User: What chemical problem does this site on a bacterial DUF1330 domain-containing protein pose for a nanobody?

Target: MKAYWIALYKRIDSQENLKNYGAKVTGIIKSYGGKPLVRGGKFETLEGETYPRTVIWEFPNYEQAMKCHDSKEYQDGWAIARDTTERNLQIVEGFSTE

Starting nanobody: EVQLVESGGGLVQPGGSLRLSCTASGMTGIADLMGWYRQAPGNQRELAATITERGHIDYADSVKGRFTISRDKNTVYLQMNSLKPEDTAVYYCHLYLVVAPGDFYVYWGQGTQVTVSS

The two are predicted to dock like this:
């Protein structure tokens, strides 16, 4: 079962911190099998609150996504942006598309 | 080079009104999101009002019904009515722009002081 890492960014105080976080963690996420599906593309909010930047990674399974998130190397990277960024991050299991 | 030019603000009595404006110059297109965040001393910046390119509007609950945001291309206006002392803050014009897939810019204005004092 694939799993999806879905980050919805509400407020970005420092683009430099967020870009540095991204540079630090992209390789880390890929090493857990992550593949980027959405990286802050053009958007419009049709209903609900606006989150101007959406990032979605696909993982081989839920466990790998959770291990990536809980890893020291990932959390050290997130610390670069954590205090200047407001986001929702959720990992959710996919459904079979056979 | 994108630059945010802010105007408006000042000192007003409770129940008064102010109008803020912010123009983004140097843009090669229309910003995906514009608006204001505000920051009182000792607090984090918080959303006051934002508006997307197609006109989707978010307001903080504390200002809903009193503030009105509007937009003309890359100029954004905030009409602030029925001002309360709790609205006292520095109001930062905010702009978010997607320049390409995976590439973005965030701009913040210098901030405009709004003081509501009895």
């Amino acid at each position: 079962m694939k799993a999806y890492w879905i980050a919805l960014y509400k407020r970005i105080d420092s683009q430099e911190n967020l870009k540095n976080y991204g540079a630090k963690v992209t390789g880390i996420i890929k090493s857990y099998g992550g593949k980027p599906l959405v990286r802050g593309g053009k958007f419009e909010t049709l209903e609900g609150e606006t989150y101007p930047r959406t990032v979605i990674w696909e993982f081989p399974n839920y466990e790998q996504a959770m291990k990536c998130h809980d890893s020291k190397e990932y959390q050290d990277g997130w610390a670069i942006a954590r205090d200047t960024t407001e986001r929702n991050l959720q990992i959710v299991e996919g459904f079979s598309t056979e | 080079e994108v630059q945010l030019v802010e105007s408006g603000g000042g000192l007003v009595q409770p129940g008064g009104s102010l109008r803020l404006s912010c123009t983004a110059s140097g843009m090669t297109g229309i910003a995906d999101l514009m608006g204001w965040y505000r920051q009182a001393p000792g607090n984090q910046r918080e959303l006051a009002a934002t508006i997307t390119e197609r006109g989707h509007i978010d307001y903080a609950d504390s200002v809903k019904g009193r503030f009105t945001i509007s937009r003309d291309k890359n100029t954004v206006y905030l009409q602030m009515n029925s001002l309360k002392p709790e609205d006292t803050a520095v109001y930062y014009c905010h702009l978010y722009l997607v320049v390409a897939p995976g590439d973005f810019y965030v701009y913040w204005g210098q901030g405009t002081q709004v003081t509501v004092s009895s």

Reply: The site mixes charged side chains, exposed loop backbone and nonpolar patches, so a binder has to cover greasy surface without stranding polar groups. All structures and outcomes here are computed, with no affinity measurements behind them. Numbering runs sequentially along each chain, not by an antibody scheme. Every swap is in the binder and is judged against the reference, the best design so far.

User: What does Leu33Tyr + Thr52Gln do?

Reply: It ranks worse. In CDR1, Tyr33 covers target Thr50 and Pro52 as leucine does. In CDR2, Gln52 trades a hydrogen bond with target Glu44 for contacts with Phe43 and Thr45. Both salt bridges to target Lys42 disappear, but neither swap can be blamed alone.

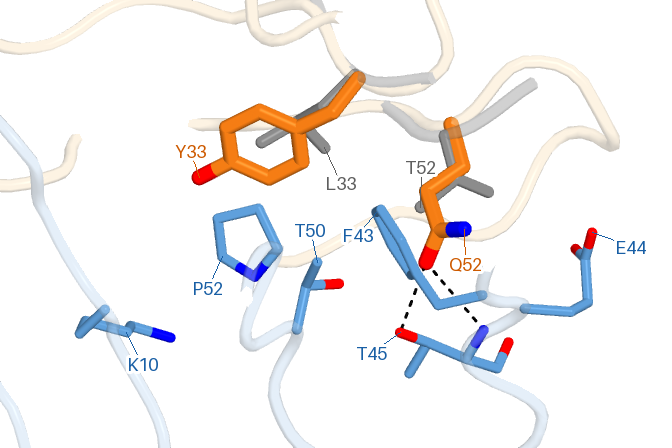
Leu33Tyr + Thr52Gln near target Phe43, Glu44, Thr45, Thr50 and Pro52, with old side chains gray, new ones orange and target residues blue. Only one of the repeated predictions is pictured each time, with dashes for its possible hydrogen bonds; the text goes by what most predictions agree on, which may be fewer bonds.

User: And Asp32Thr alone?

Reply: Predicted affinity is lower. Threonine still touches target Phe43 but has no charge to pair with Lys42. Binder Glu53 and Asp103 also lose their salt bridges to target Lys42 and Lys19, so the cost may reflect wider loosening.

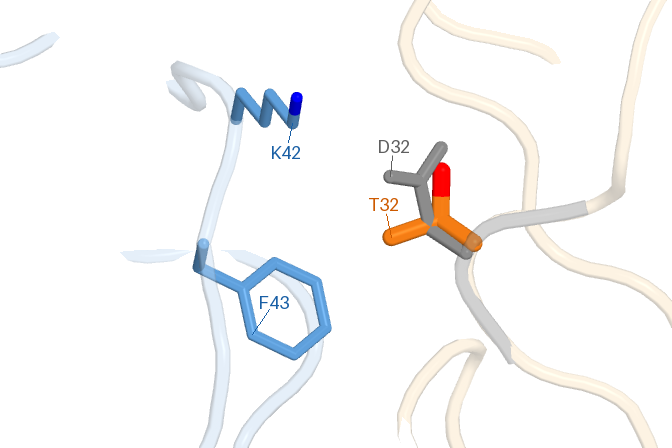
Asp32Thr beside target Lys42 and Phe43.

User: How about Asp58Asn + Asp103Glu?

Reply: The pair is predicted to diminish binding. Asn58 preserves the hydrogen bonds to target Thr50 and adds one to the Gly48 backbone. In CDR3, Glu103 keeps its charge yet loses the salt bridge to target Lys19, the likelier cause of the decline.

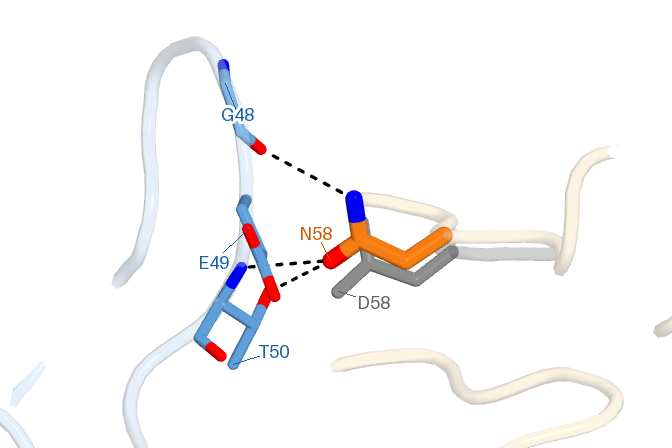
Asp58Asn beside target Gly48, Glu49 and Thr50.

User: What happens with His56Phe + Asp58Gly?

Reply: Predicted affinity decreases sharply. His56 hydrogen-bonds to the backbone of target Thr45 and Gly48, which a phenyl ring cannot do, and Phe56 rests on Leu46 instead. Gly58 gives up aspartate's bonds to target Thr50. Together they probably loosen CDR2's hold on this loop.

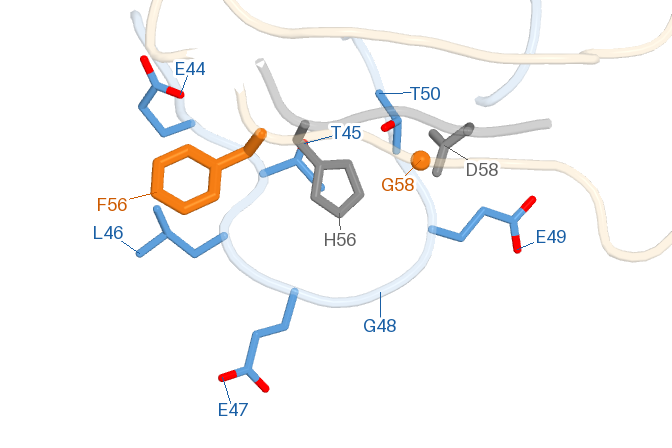
His56Phe + Asp58Gly along the target loop from Glu44 to Thr50.

User: What about Asp32Tyr + Asp58His + Phe104Val?

Reply: This design ranks far worse. It removes an acid paired with target Lys42, another bonded to Thr50, and a ring lying against Gln15, Leu18, Lys19 and Arg53. No reliable binding arrangement emerges, so the new contacts are unknown.

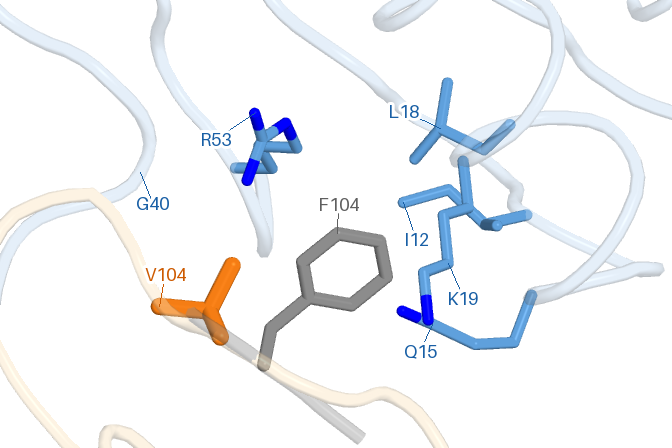
Phe104Val among target Gln15, Leu18, Lys19 and Arg53.

User: And Asp58Ser + Tyr96Arg?

Reply: Predicted affinity is much lower, and the binder's placement is uncertain. Serine may be too short to reproduce aspartate's bonds to target Thr50, while arginine puts a charge where CDR3's Tyr96 meets nonpolar target Phe43 and Pro52.

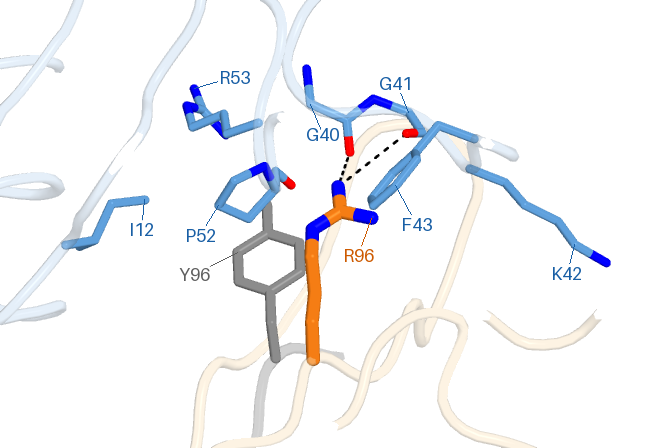
Tyr96Arg near target Phe43, Pro52 and Arg53.

User: How does His56Arg + Asp58Trp + Tyr96Arg fare?

Reply: It ranks much worse, again without a trustworthy model of the complex. Two compact hydrogen-bonding residues facing the target loop become bulky ones, and the ring at 96 goes too. Crowding is plausible, though no contacts confirm it.

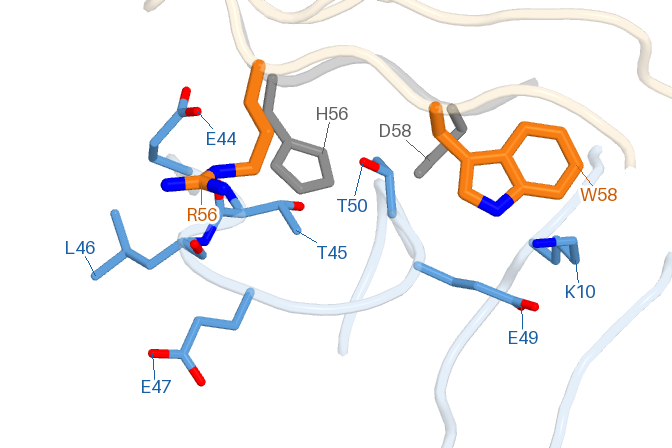
His56Arg + Asp58Trp laid onto the reference pose, near target Thr45, Glu47, Glu49 and Thr50.

User: What of His56Tyr + Asp58His?

Reply: These swaps are predicted to diminish binding greatly. Tyr56 lies against target Glu44 and Leu46 without histidine's backbone bonds. His58 reaches the target Gly48 backbone but drops the bonds to Thr50. Being able to hydrogen-bond is apparently insufficient without the matching geometry.

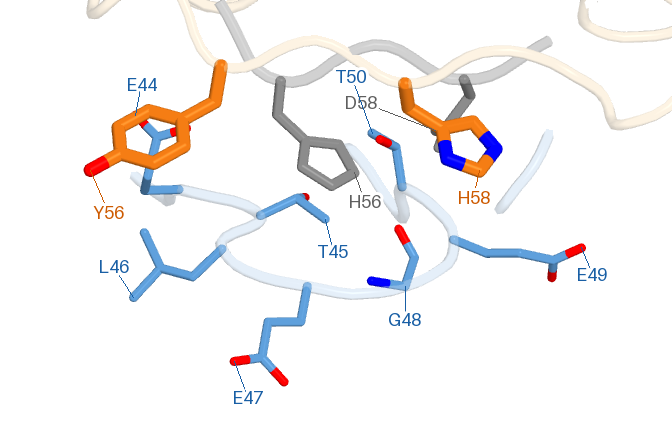
His56Tyr + Asp58His along target Glu44 through Thr50.

User: What does Val98Ile + Phe104Asn do in CDR3?

Reply: Predicted affinity decreases. Ile98 adds target Phe43 to valine's contacts with Gly41 and Lys42. Asn104 hydrogen-bonds to target Gly40 and Arg53 but abandons Gln15, Leu18 and Lys19, and binder Asp103 loses its salt bridge. The new bonds seemingly cannot replace the ring's broad packing.

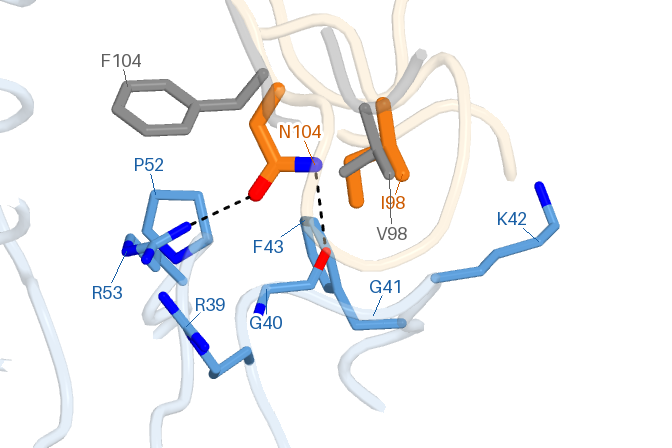
Val98Ile + Phe104Asn near target Gly40, Gly41, Lys42, Phe43 and Arg53.

User: And Arg54His + Tyr105Leu + Val106Ser?

Reply: Predicted affinity is essentially unchanged, so the reference stays. His54 adds hydrogen bonds to target Glu44, which arginine only leans on. Residue 105 grazes the target either way. Ser106 keeps valine's contact with target Ile12 and its backbone bond to Gln15, adding a bond to the Ile12 backbone. These positions look tolerant, though the effects could cancel.

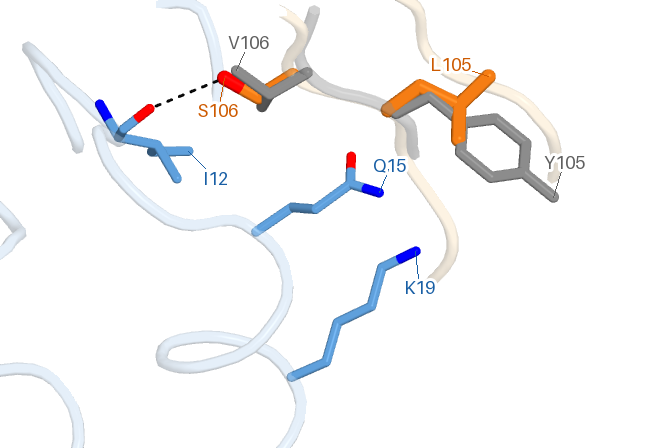
Tyr105Leu + Val106Ser near target Ile12, Gln15 and Lys19.

User: How about Pro101Ser + Phe104Ser + Val106Leu?

Reply: The design ranks worse. Residue 101 remains peripheral, and Leu106 retains target Ile12 and the bond to Gln15. Ser104, however, hardly reaches the surface phenylalanine covers. Binder Asp103 loses its salt bridge and framework Trp108 its bonds to the target backbone, suggesting that the ring steadies this whole stretch.

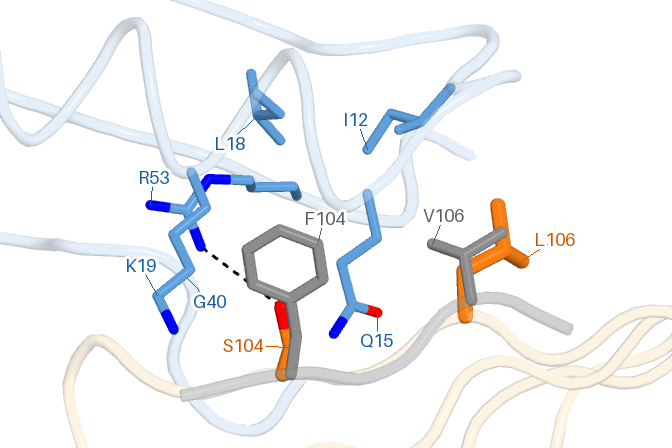
Phe104Ser + Val106Leu near target Ile12, Gln15, Leu18, Lys19 and Arg53.

User: What happens with Tyr96Gln alone?

Reply: Predicted affinity is far lower. Glutamine still touches target Pro52 and hydrogen-bonds to its backbone, but leaves Phe43, and the salt bridge to target Lys19 also goes. A flat ring probably fits this nonpolar patch and supports CDR3 better than a flexible amide.

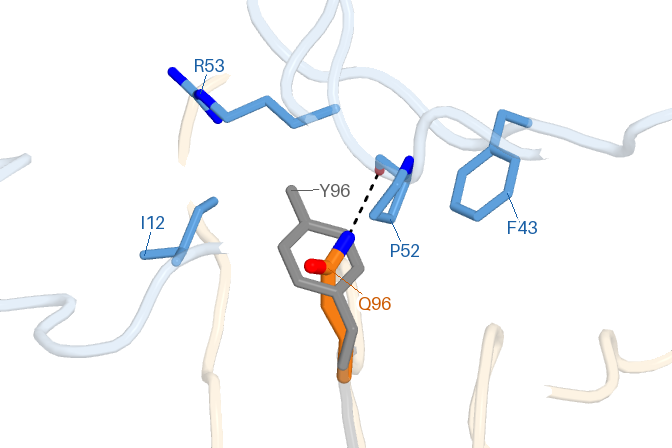
Tyr96Gln beside target Phe43 and Pro52.

User: And Thr52Leu?

Reply: It is predicted to boost binding and becomes the reference. Leucine gives up threonine's hydrogen bond to target Glu44 and nestles against Phe43, Thr45 and Thr50, while binder Val98 also reaches Phe43. Burying nonpolar surface apparently outweighs losing both salt bridges to target Lys42. The earlier Gln52 reaches similar ground, but is polar and comes with a second swap.

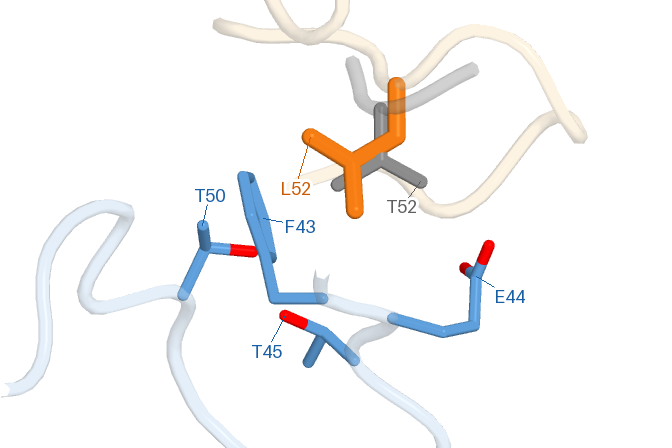
Thr52Leu among target Phe43, Glu44, Thr45 and Thr50.

User: What does Thr28Asp + Tyr96Phe + Val106Ala do on top of that?

Reply: Predicted affinity increases, and all three swaps carry forward. Residue 28 makes no lasting contact in either form. Phe96 holds target Phe43 and Pro52 without the hydroxyl, and Ala106 keeps Ile12 and the backbone bond to Gln15. Binder Arg54 gains a salt bridge to target Glu44, and binder Phe104 now reaches Ile12, perhaps using room that alanine frees. No single swap can claim the gain.

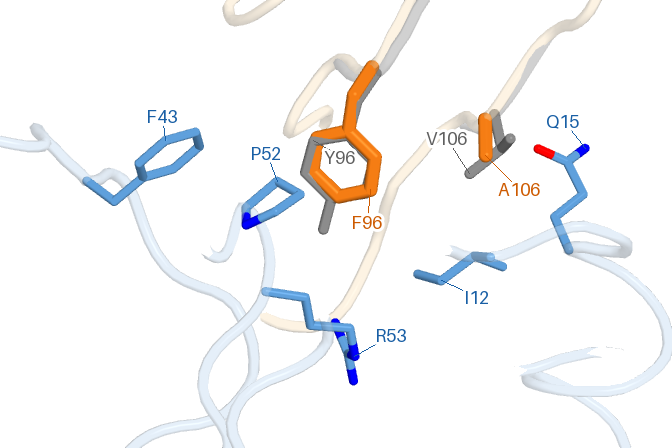
Tyr96Phe + Val106Ala near target Ile12, Gln15, Phe43 and Pro52.

User: How about Asp32Val + His56Ser + Phe104Tyr?

Reply: This ranks far worse, and the binder shifts position. Val32 still touches target Phe43, but Ser56 bonds to Glu44 in place of the Thr45 and Gly48 backbone. Tyr104 keeps target Leu18, Lys19 and Arg53 while losing Ile12 and Gln15. With two regions disturbed, the cause cannot be pinned on one.

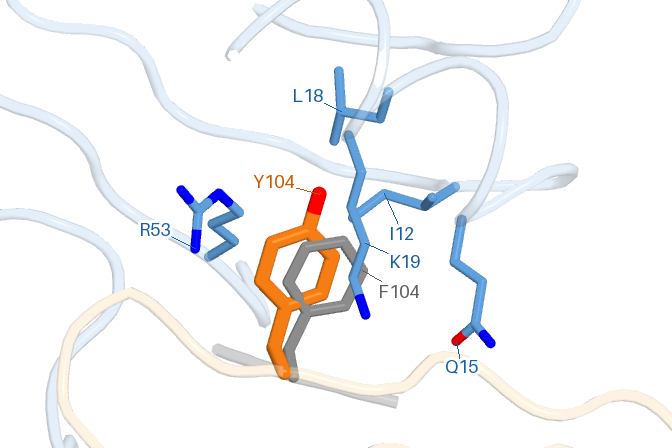
Phe104Tyr among target Ile12, Gln15, Leu18, Lys19 and Arg53.

User: And Pro101Glu + Tyr107Val?

Reply: Predicted affinity is higher, and both swaps are kept. Neither old residue holds the target steadily, and the new ones only brush target Arg39 and Gln15, respectively. Binder Gly102 switches its backbone bond from target Arg39 to Arg53, and binder Phe96 loses Phe43. These contacts do not readily explain the gain.

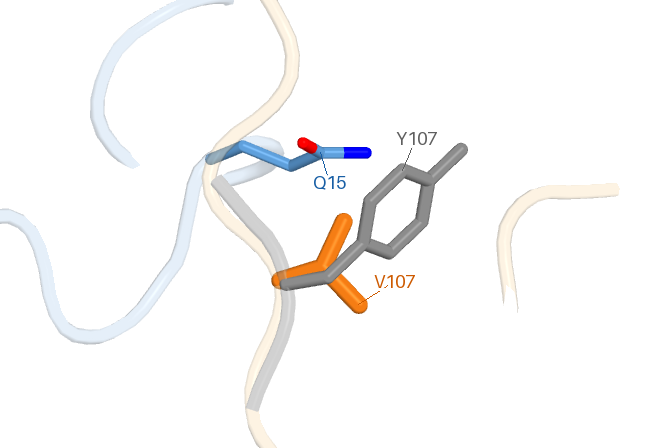
Tyr107Val near target Gln15.

User: Which design is best overall?

Reply: That last one, carrying Thr28Asp + Thr52Leu + Tyr96Phe + Pro101Glu + Val106Ala + Tyr107Val. It ranks far better than the start, with a confidently modelled interface.

Final nanobody: EVQLVESGGGLVQPGGSLRLSCTASGMDGIADLMGWYRQAPGNQRELAATILERGHIDYADSVKGRFTISRDKNTVYLQMNSLKPEDTAVYYCHLFLVVAEGDFYAVWGQGTQVTVSS

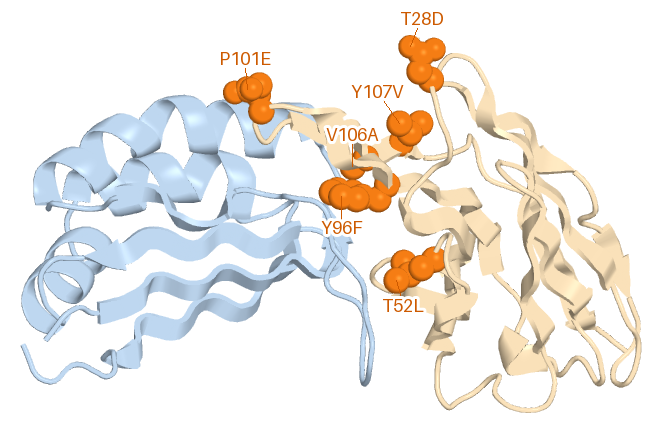
The final complex, with the target pale blue, the binder pale orange and side chains that differ from the start as orange spheres.

User: So what does this target want from a binder?

Reply: The predictions favor nonpolar packing alongside well-placed hydrogen bonds. The clearest evidence, from single swaps, supports leucine at binder position 52, against target Phe43, Thr45 and Thr50, and an aromatic ring at 96, over target Pro52. Asp32 also beats threonine in the starting design, although its salt bridge later proves dispensable.

Combined swaps suggest keeping binder His56 and Asp58 for the target loop from Thr45 to Thr50, Phe104 for the surface spanning target Ile12, Gln15, Leu18, Lys19 and Arg53, and Asp103 for target Lys19. Binder position 106 bonds through its backbone and accepts small side chains.

The predictions argue against bulky replacements at 56 and 58, glutamine or arginine at 96, and small residues at 104. Above all, they discourage trading a ring's broad contact for an extra hydrogen bond.